# Binding a strand edge and a helix face on a HalOD1 domain

An exposed β-strand offers backbone groups that need precisely placed hydrogen-bond partners, while a hydrophobic helix face needs side chains of complementary shape. On this HalOD1 output domain-containing protein from Haloarculaceae the two lie side by side, and an 86-residue minibinder must satisfy both at once.

Target: MEHPKTLATSAEFVESVSPLEFDTESESFRATYHSGHDSTSLAVIAVVATALDREPQNLTPLQSVIEVDALDILMGSSTGPSNCDRISFAYHGFELTVTNEGVIKATSSRE

Starting binder: QEEEEEEEEILRFYFDGVLIAVITLTSGGRATLEALNVDREAISLLAEFYQLVRPAAERNPGANLRRELIRIYREALRRRRRRRRQ

Modelled complex:
Amino acid sequence: MEHPKTLATSAEFVESVSPLEFDTESESFRATYHSGHDSTSLAVIAVVATALDREPQNLTPLQSVIEVDALDILMGSSTGPSNCDRISFAYHGFELTVTNEGVIKATSSRE
Amino acid sequence: QEEEEEEEEILRFYFDGVLIAVITLTSGGRATLEALNVDREAISLLAEFYQLVRPAAERNPGANLRRELIRIYREALRRRRRRRRQ
Repeated sequence: MEHPKTLATSAEFVESVSPLEFDTESESFRATYHSGHDSTSLAVIAVVATALDREPQNLTPLQSVIEVDALDILMGSSTGPSNCDRISFAYHGFELTVTNEGVIKATSSRE
Repeated sequence: QEEEEEEEEILRFYFDGVLIAVITLTSGGRATLEALNVDREAISLLAEFYQLVRPAAERNPGANLRRELIRIYREALRRRRRRRRQ
């Protein structure tokens, strides 16, 4: 007897990440996540992995380009006081923009 | 821009000659912070900066915000440089 339901879902990085949408006007990918509940760093990884159609473990490690704990501190994990309204940085050929409202945008630097 | 009824003050913070943060202060006492094109060191510096701001704001909520933010940023820079020497 198999137990698939407990393992596959627990392997997800951030369940709150919305389906990825592409905005043709800005030529960027966009998603949302629950910034007060879920990790910003994991949400960024999920967005980029989806945008590139790759497994997260096959990406350049985010820690190699930015301090992931610092990103999570600045964007605020919890209640009320937002620490940073917007942050941008380069990752995997995208310019990432993350807002304190839980919006992630990934714009390709070059296609 | 057109006519403005509320004054804004913009603070620009640099690290190694690169602009890494813009803080906008309004006369209403509100502040926004945008972190720009940060790399590993810049984002870590900004996180340390924020961690110093929180207790300072709680200690003296009526303080001159501009002057305090500049002072705290310099303190964060000093702490980072000290760690590099050790």

The binder's third strand pairs with the target from Asp85 to Ser88, and its first helix lies against target Ala70, Leu71, Ile73 and Leu74. Edited positions always belong to the binder. Each variant is compared with the baseline, the best design so far. All structures and outcomes here are computed predictions, untested by experiment.

## 1. N37I

Asn37, in the loop after the pairing strand, hydrogen-bonds to target Ser88 through both backbone and side chain. With isoleucine, computed binding goes down. Ile37 lies against target Phe89 and Glu95, which probably fails to repay the lost bonds.

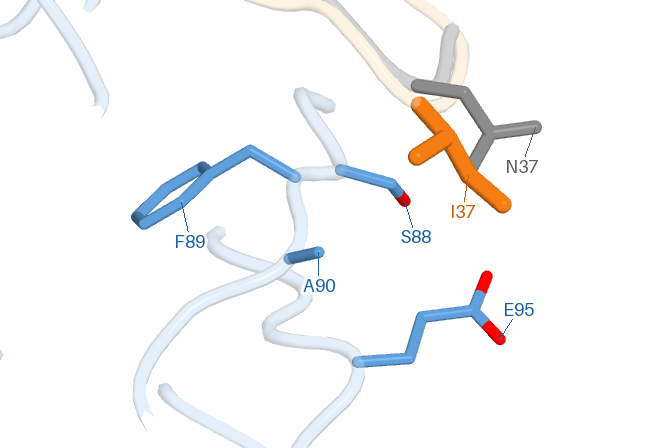
N37I near target Ser88, Phe89 and Glu95, with the old side chain gray, the new one orange and the target's residues blue. Here and below, any dashes link polar atoms that lie close in one sampled model; only those that persist from model to model count as bonds in the text.

## 2. A47W

Ala47, on the first helix, touches target Ala70 and Ile73. Predicted affinity decreases. Trp47 reaches Ile73 and Leu74, while binder Leu46 loses Leu74 and Asn37 loses some bonding to Ser88. The indole seems too large to fit without disturbing other contacts.

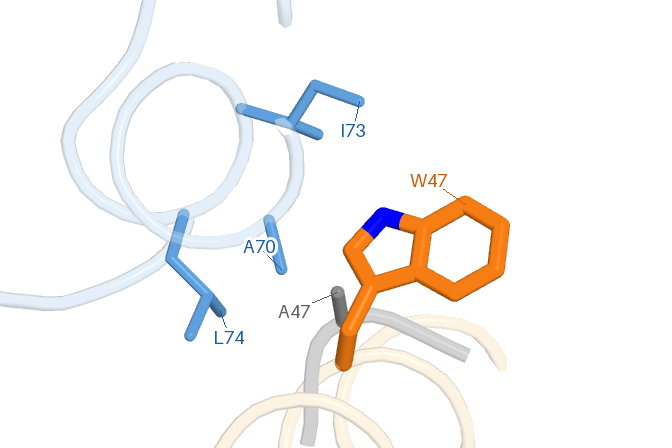
A47W with target Ala70, Ile73 and Leu74.

## 3. L33N, R40N and Q51M

Strand residue Leu33 rests on target Cys84 and pairs with Asp85. On the helix, Arg40 lies along target Val65 to Glu67, bonds to the Gln63 backbone and forms a salt bridge with Glu67; Gln51 grazes Ile73. The modelled interaction gets weaker. Both asparagines find backbone hydrogen bonds, but the salt bridge and Cys84 contact disappear, and Met51 has no stable partner. Either loss could contribute.

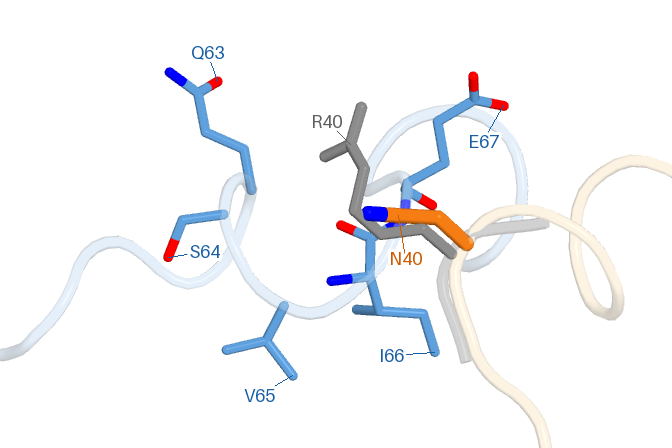
R40N beside the target segment from Gln63 to Glu67.

## 4. A35I, I43V and A47R

Ala35 pairs with target Arg86 and Ser88 and touches Ile87. Helix residue Ile43 contacts a patch including target Ile66, Ala70, Leu71 and Leu74, near Ala47 on Ala70 and Ile73. Computed binding falls sharply, and the binder cannot be placed reliably. Crowding where the two alanines sat is plausible, though no edit is isolated.

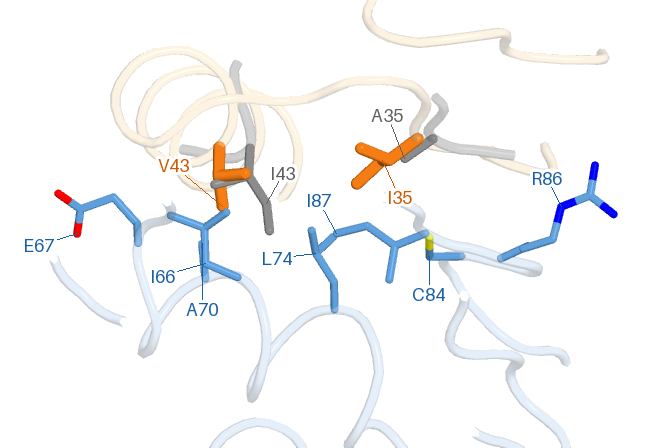
I43V and A35I among target Ile66, Ala70, Leu74 and Ile87.

## 5. Y50M

Helix residue Tyr50 touches target Leu74 and hydrogen-bonds to Asn83. Predicted affinity increases, making this the new baseline. Met50 keeps Leu74 and reaches Ser82, while binder Glu34 meets target Arg86. A flexible thioether may fit between helix and loop better than a rigid ring, even without the hydrogen bond.

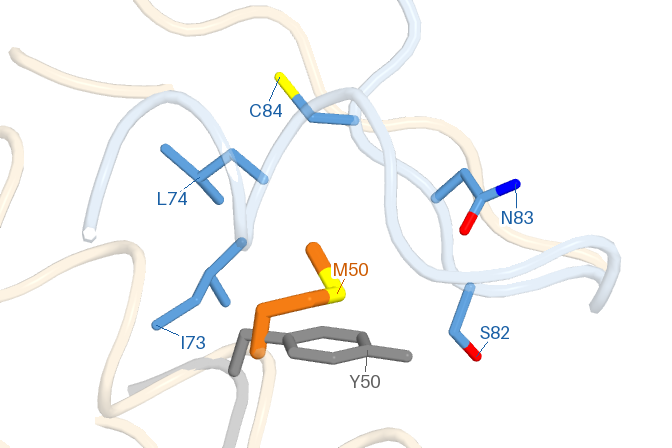
Y50M with target Leu74, Ser82 and Asn83.

## 6. Q51I

In the new baseline, Gln51 rests against target Ile73. Predicted binding is unchanged, so glutamine stays. Ile51 makes the same contact, suggesting that extra hydrophobicity buys little here.

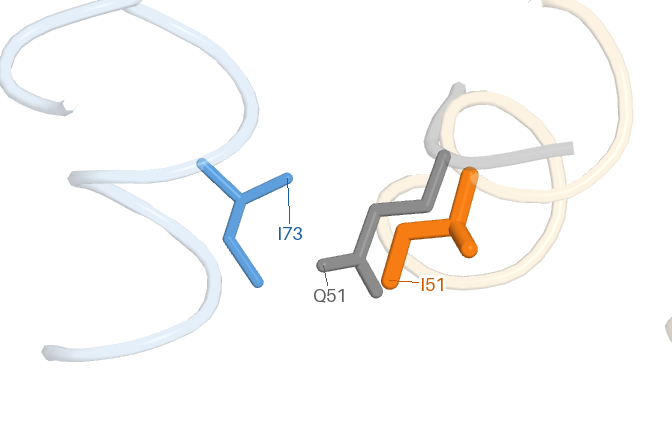
Q51I beside target Ile73.

## 7. Q1H, I43T and A76L

Terminal Gln1 and second-helix Ala76 make no lasting target contact, whereas Ile43 touches target Ile66, Ala70, Leu71, Leu74 and Ile87. The modelled interaction gets stronger, and all three edits enter the baseline.

Thr43 keeps only Ile66, Ala70 and Leu71; His1 and Leu76 remain off the interface. Binder Arg30 now meets target Pro81 and Ala31 bonds to Ser82 and Asn83, although the Glu34 salt bridge to target Arg86 and some bonds to Ser88 are lost. A smaller residue at 43 may let the strand settle differently, but the credit cannot be assigned.

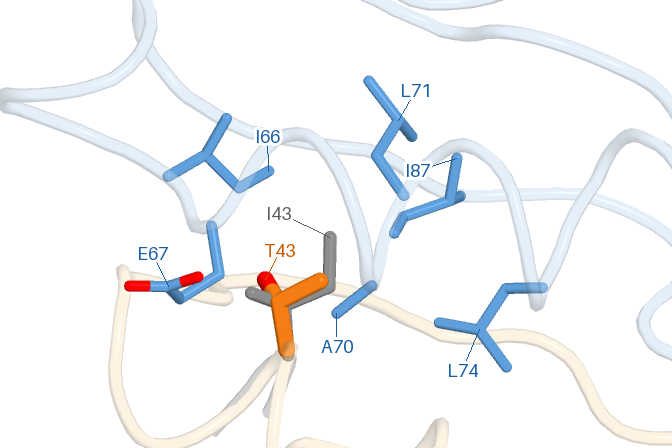
I43T with target Ile66, Ala70, Leu71, Leu74 and Ile87.

## 8. L36R

Leu36, at the end of the pairing strand, only brushes target Ser88. Computed binding holds level, and the edit is not kept. Arg36 is just as peripheral, and binder Arg54 loses its bond to target Ser82 at no evident cost.

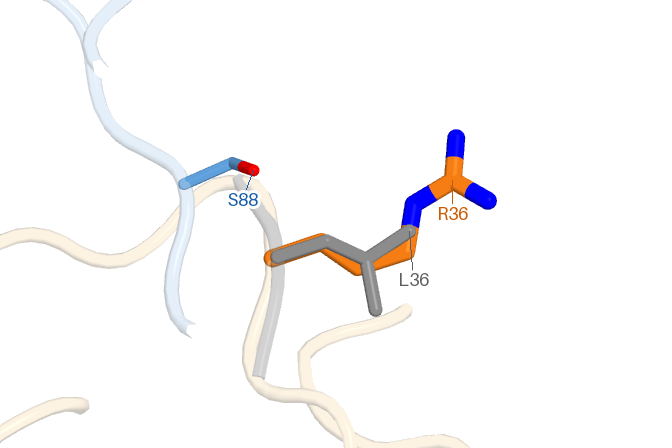
L36R beside target Ser88.

## 9. Y14P, L36R and N37I

Tyr14 sits in the first strand, off the interface; Leu36 skims target Ser88, and Asn37 pairs with its backbone. Predicted binding is greatly reduced. Arg36 forms a salt bridge with target Glu95, and Ile37 keeps the pairing while touching Ile66 and Ile87, but binder Arg30 and Ala31 let go of the Pro81 loop. Proline may distort the binder's sheet, and N37I was already unfavorable alone.

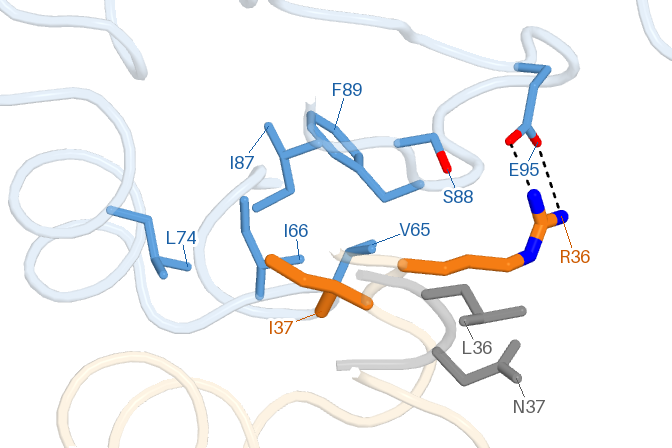
N37I and L36R near target Ile66, Ile87, Ser88 and Glu95, with the old binder laid onto the new pose.

## 10. T32N, A35W and V38I

Strand residue Thr32 touches target Asp85, while Ala35 and loop residue Val38 both contact Ile87. Predicted affinity decreases steeply, leaving no dependable arrangement of the complex. Tryptophan at 35 could hold the paired strands apart, though the other edits may share the blame.

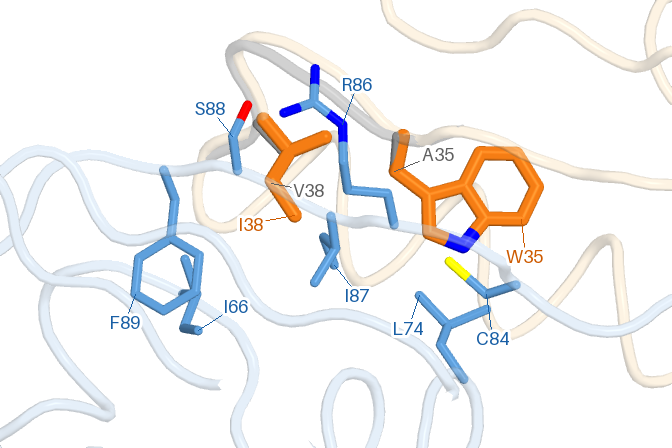
A35W and V38I around target Arg86, Ile87 and Ser88.

## 11. L36A

Leu36 has only its glancing contact with target Ser88. The modelled interaction is about as strong as before, and the baseline stands. Ala36 grazes the same residue, so this side chain appears to contribute little.

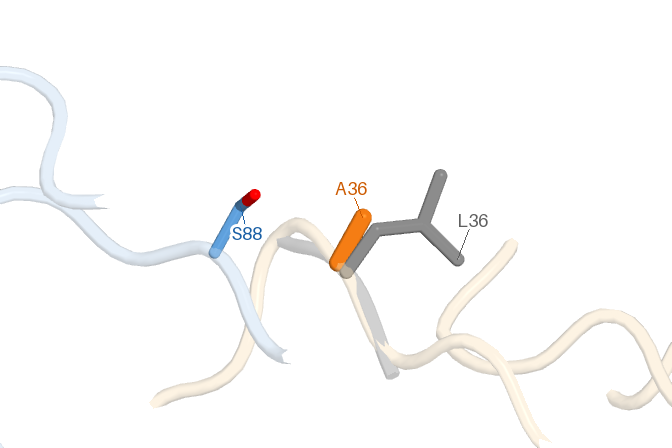
L36A beside target Ser88.

## 12. T43K, S44K and R54Q

Along the helix, Thr43 contacts target Ile66, Ala70 and Leu71, Ser44 touches Glu67, and Arg54 bonds to the Ser82 backbone. Together the edits are predicted to diminish binding severely, and no credible pose emerges. Forcing a charged lysine into the hydrophobic patch at 43 is a likely cause.

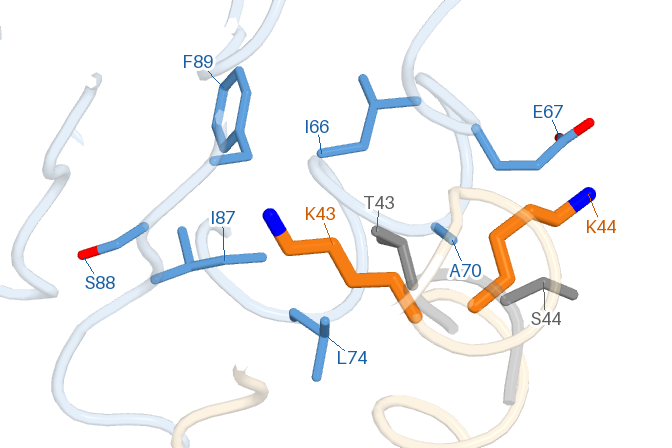
T43K and S44K near target Ile66, Glu67 and Ala70, with the variant laid onto the earlier design's pose.

## 13. R54E

This edit reverses the charge of Arg54, which donates a hydrogen bond to the backbone of target Ser82. Predicted affinity stays about the same, so arginine remains. Glu54 finds no lasting partner, and binder Ala31 trades a bond to Ser82 for one to Pro81. As in variant 8, the arginine's bond looks dispensable.

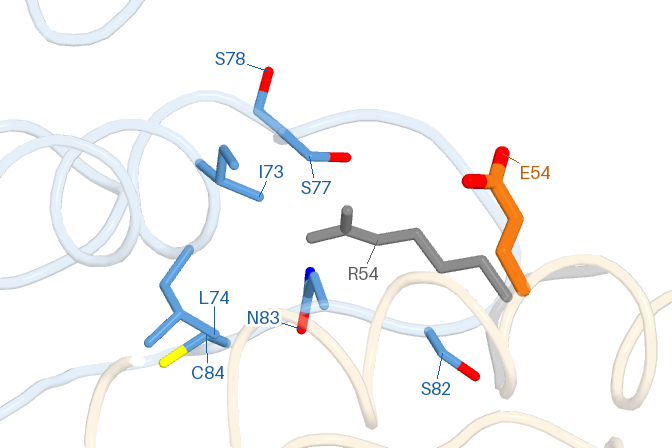
R54E near target Ser77, Ser78 and Ser82.

## 14. R30Y, A35T and M50P

Strand residue Arg30 rests on target Pro81, Ala35 on Ile87, and Met50 on Leu74, Ser82 and Asn83. Computed binding goes far down, with no trustworthy structure to inspect. Proline probably disrupts the helix, and threonine may crowd the strand junction.

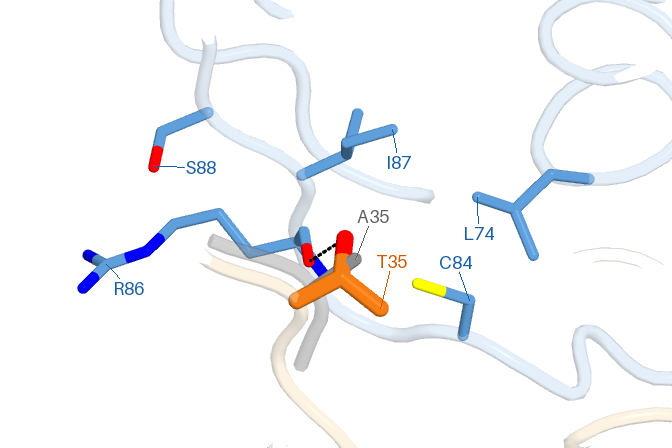
A35T with target Arg86, Ile87 and Ser88.

## 15. V38L, A47Y and Q51M

Val38 touches target Ile87, Ala47 touches Ala70 and Ile73, and Gln51 touches Ile73. Predicted binding is reduced. Leu38 adds Ile66 and Tyr47 keeps alanine's partners, but Met51 leaves Ile73, and binder Arg30 and Ala31 release the Pro81 loop. Added bulk may prevent the two ends of the interface from seating together.

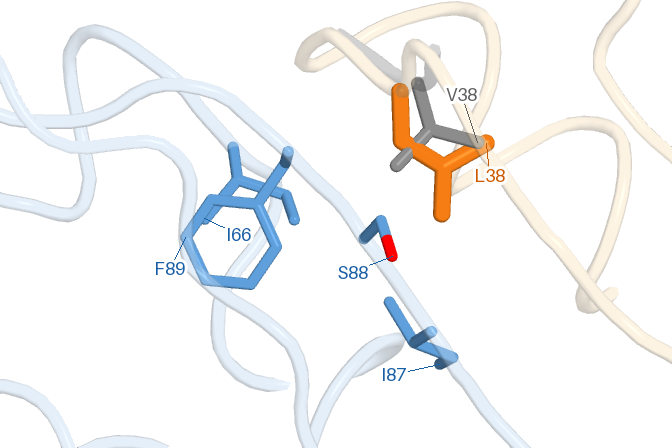
V38L with target Ile66 and Ile87.

## 16. A35P, R40A and T43V

Ala35 pairs with target Arg86 and Ser88, Arg40 spans Gln63 to Glu67, and Thr43 sits on Ile66, Ala70 and Leu71. The modelled interaction gets much weaker, and the binder's position becomes uncertain. Proline lacks the backbone NH used in strand pairing and alanine cannot form the salt bridge, so either could be responsible.

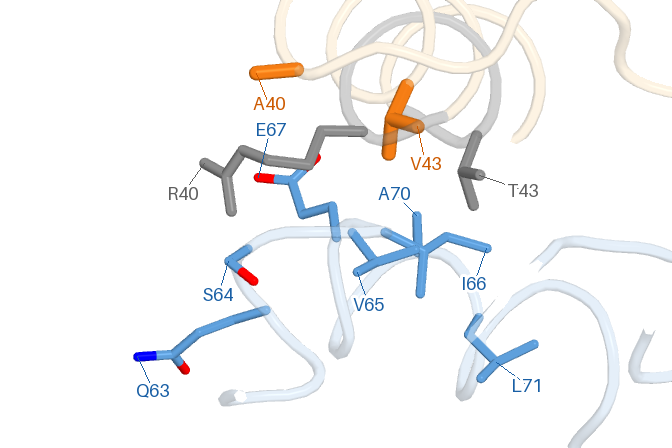
R40A and T43V with target Gln63 to Glu67, Ala70 and Leu71.

## 17. L33N, R40H and A47I

Leu33 touches target Cys84 and pairs with Asn83 and Asp85, Arg40 forms its salt bridge with Glu67, and Ala47 meets Ala70 and Ile73. Predicted affinity decreases greatly, and the binder shifts. Asn33 makes backbone bonds but loses Cys84, His40 holds only Glu67, and Ile47 adds Leu74. Binder contacts from Arg30 and Ala31 to the Pro81 loop vanish. The new contacts apparently cannot replace the old ones.

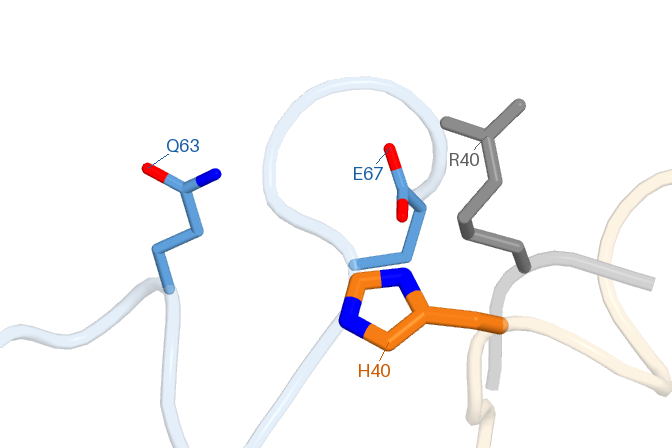
R40H with target Gln63 and Glu67, with the old binder laid onto the new pose.

## What this target wants from a binder

The best design is variant 7, carrying Q1H, I43T, Y50M and A76L. Its predicted binding is far stronger than that of the starting binder, and its interface is modelled with confidence.

Final binder: HEEEEEEEEILRFYFDGVLIAVITLTSGGRATLEALNVDREATSLLAEFMQLVRPAAERNPGANLRRELIRIYRELLRRRRRRRRQ

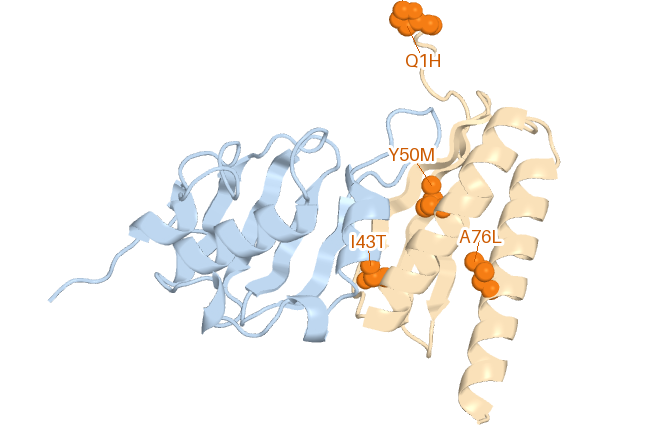
The final complex, with the target pale blue, the binder pale orange and the side chains that differ from the start as orange spheres.

The predictions favor a binder strand that pairs with the target from Asn83 to Ser88, with leucine at 33 against Cys84, alanine at 35 against Ile87 and asparagine at 37 beside Ser88. On the helix, they favor arginine at 40 for target Gln63 to Glu67, a compact uncharged residue such as threonine at 43, alanine at 47 and flexible methionine at 50. Single edits support the choices at 37, 47 and 50; the others rest on combined edits.

Binder positions 36, 51 and 54 tolerate the substitutions tried there alone. The changes to avoid are added bulk at 35 or 47, lysine at 43, loss of Arg40 and proline within a strand or helix, each of which appears only in variants with weaker predicted binding.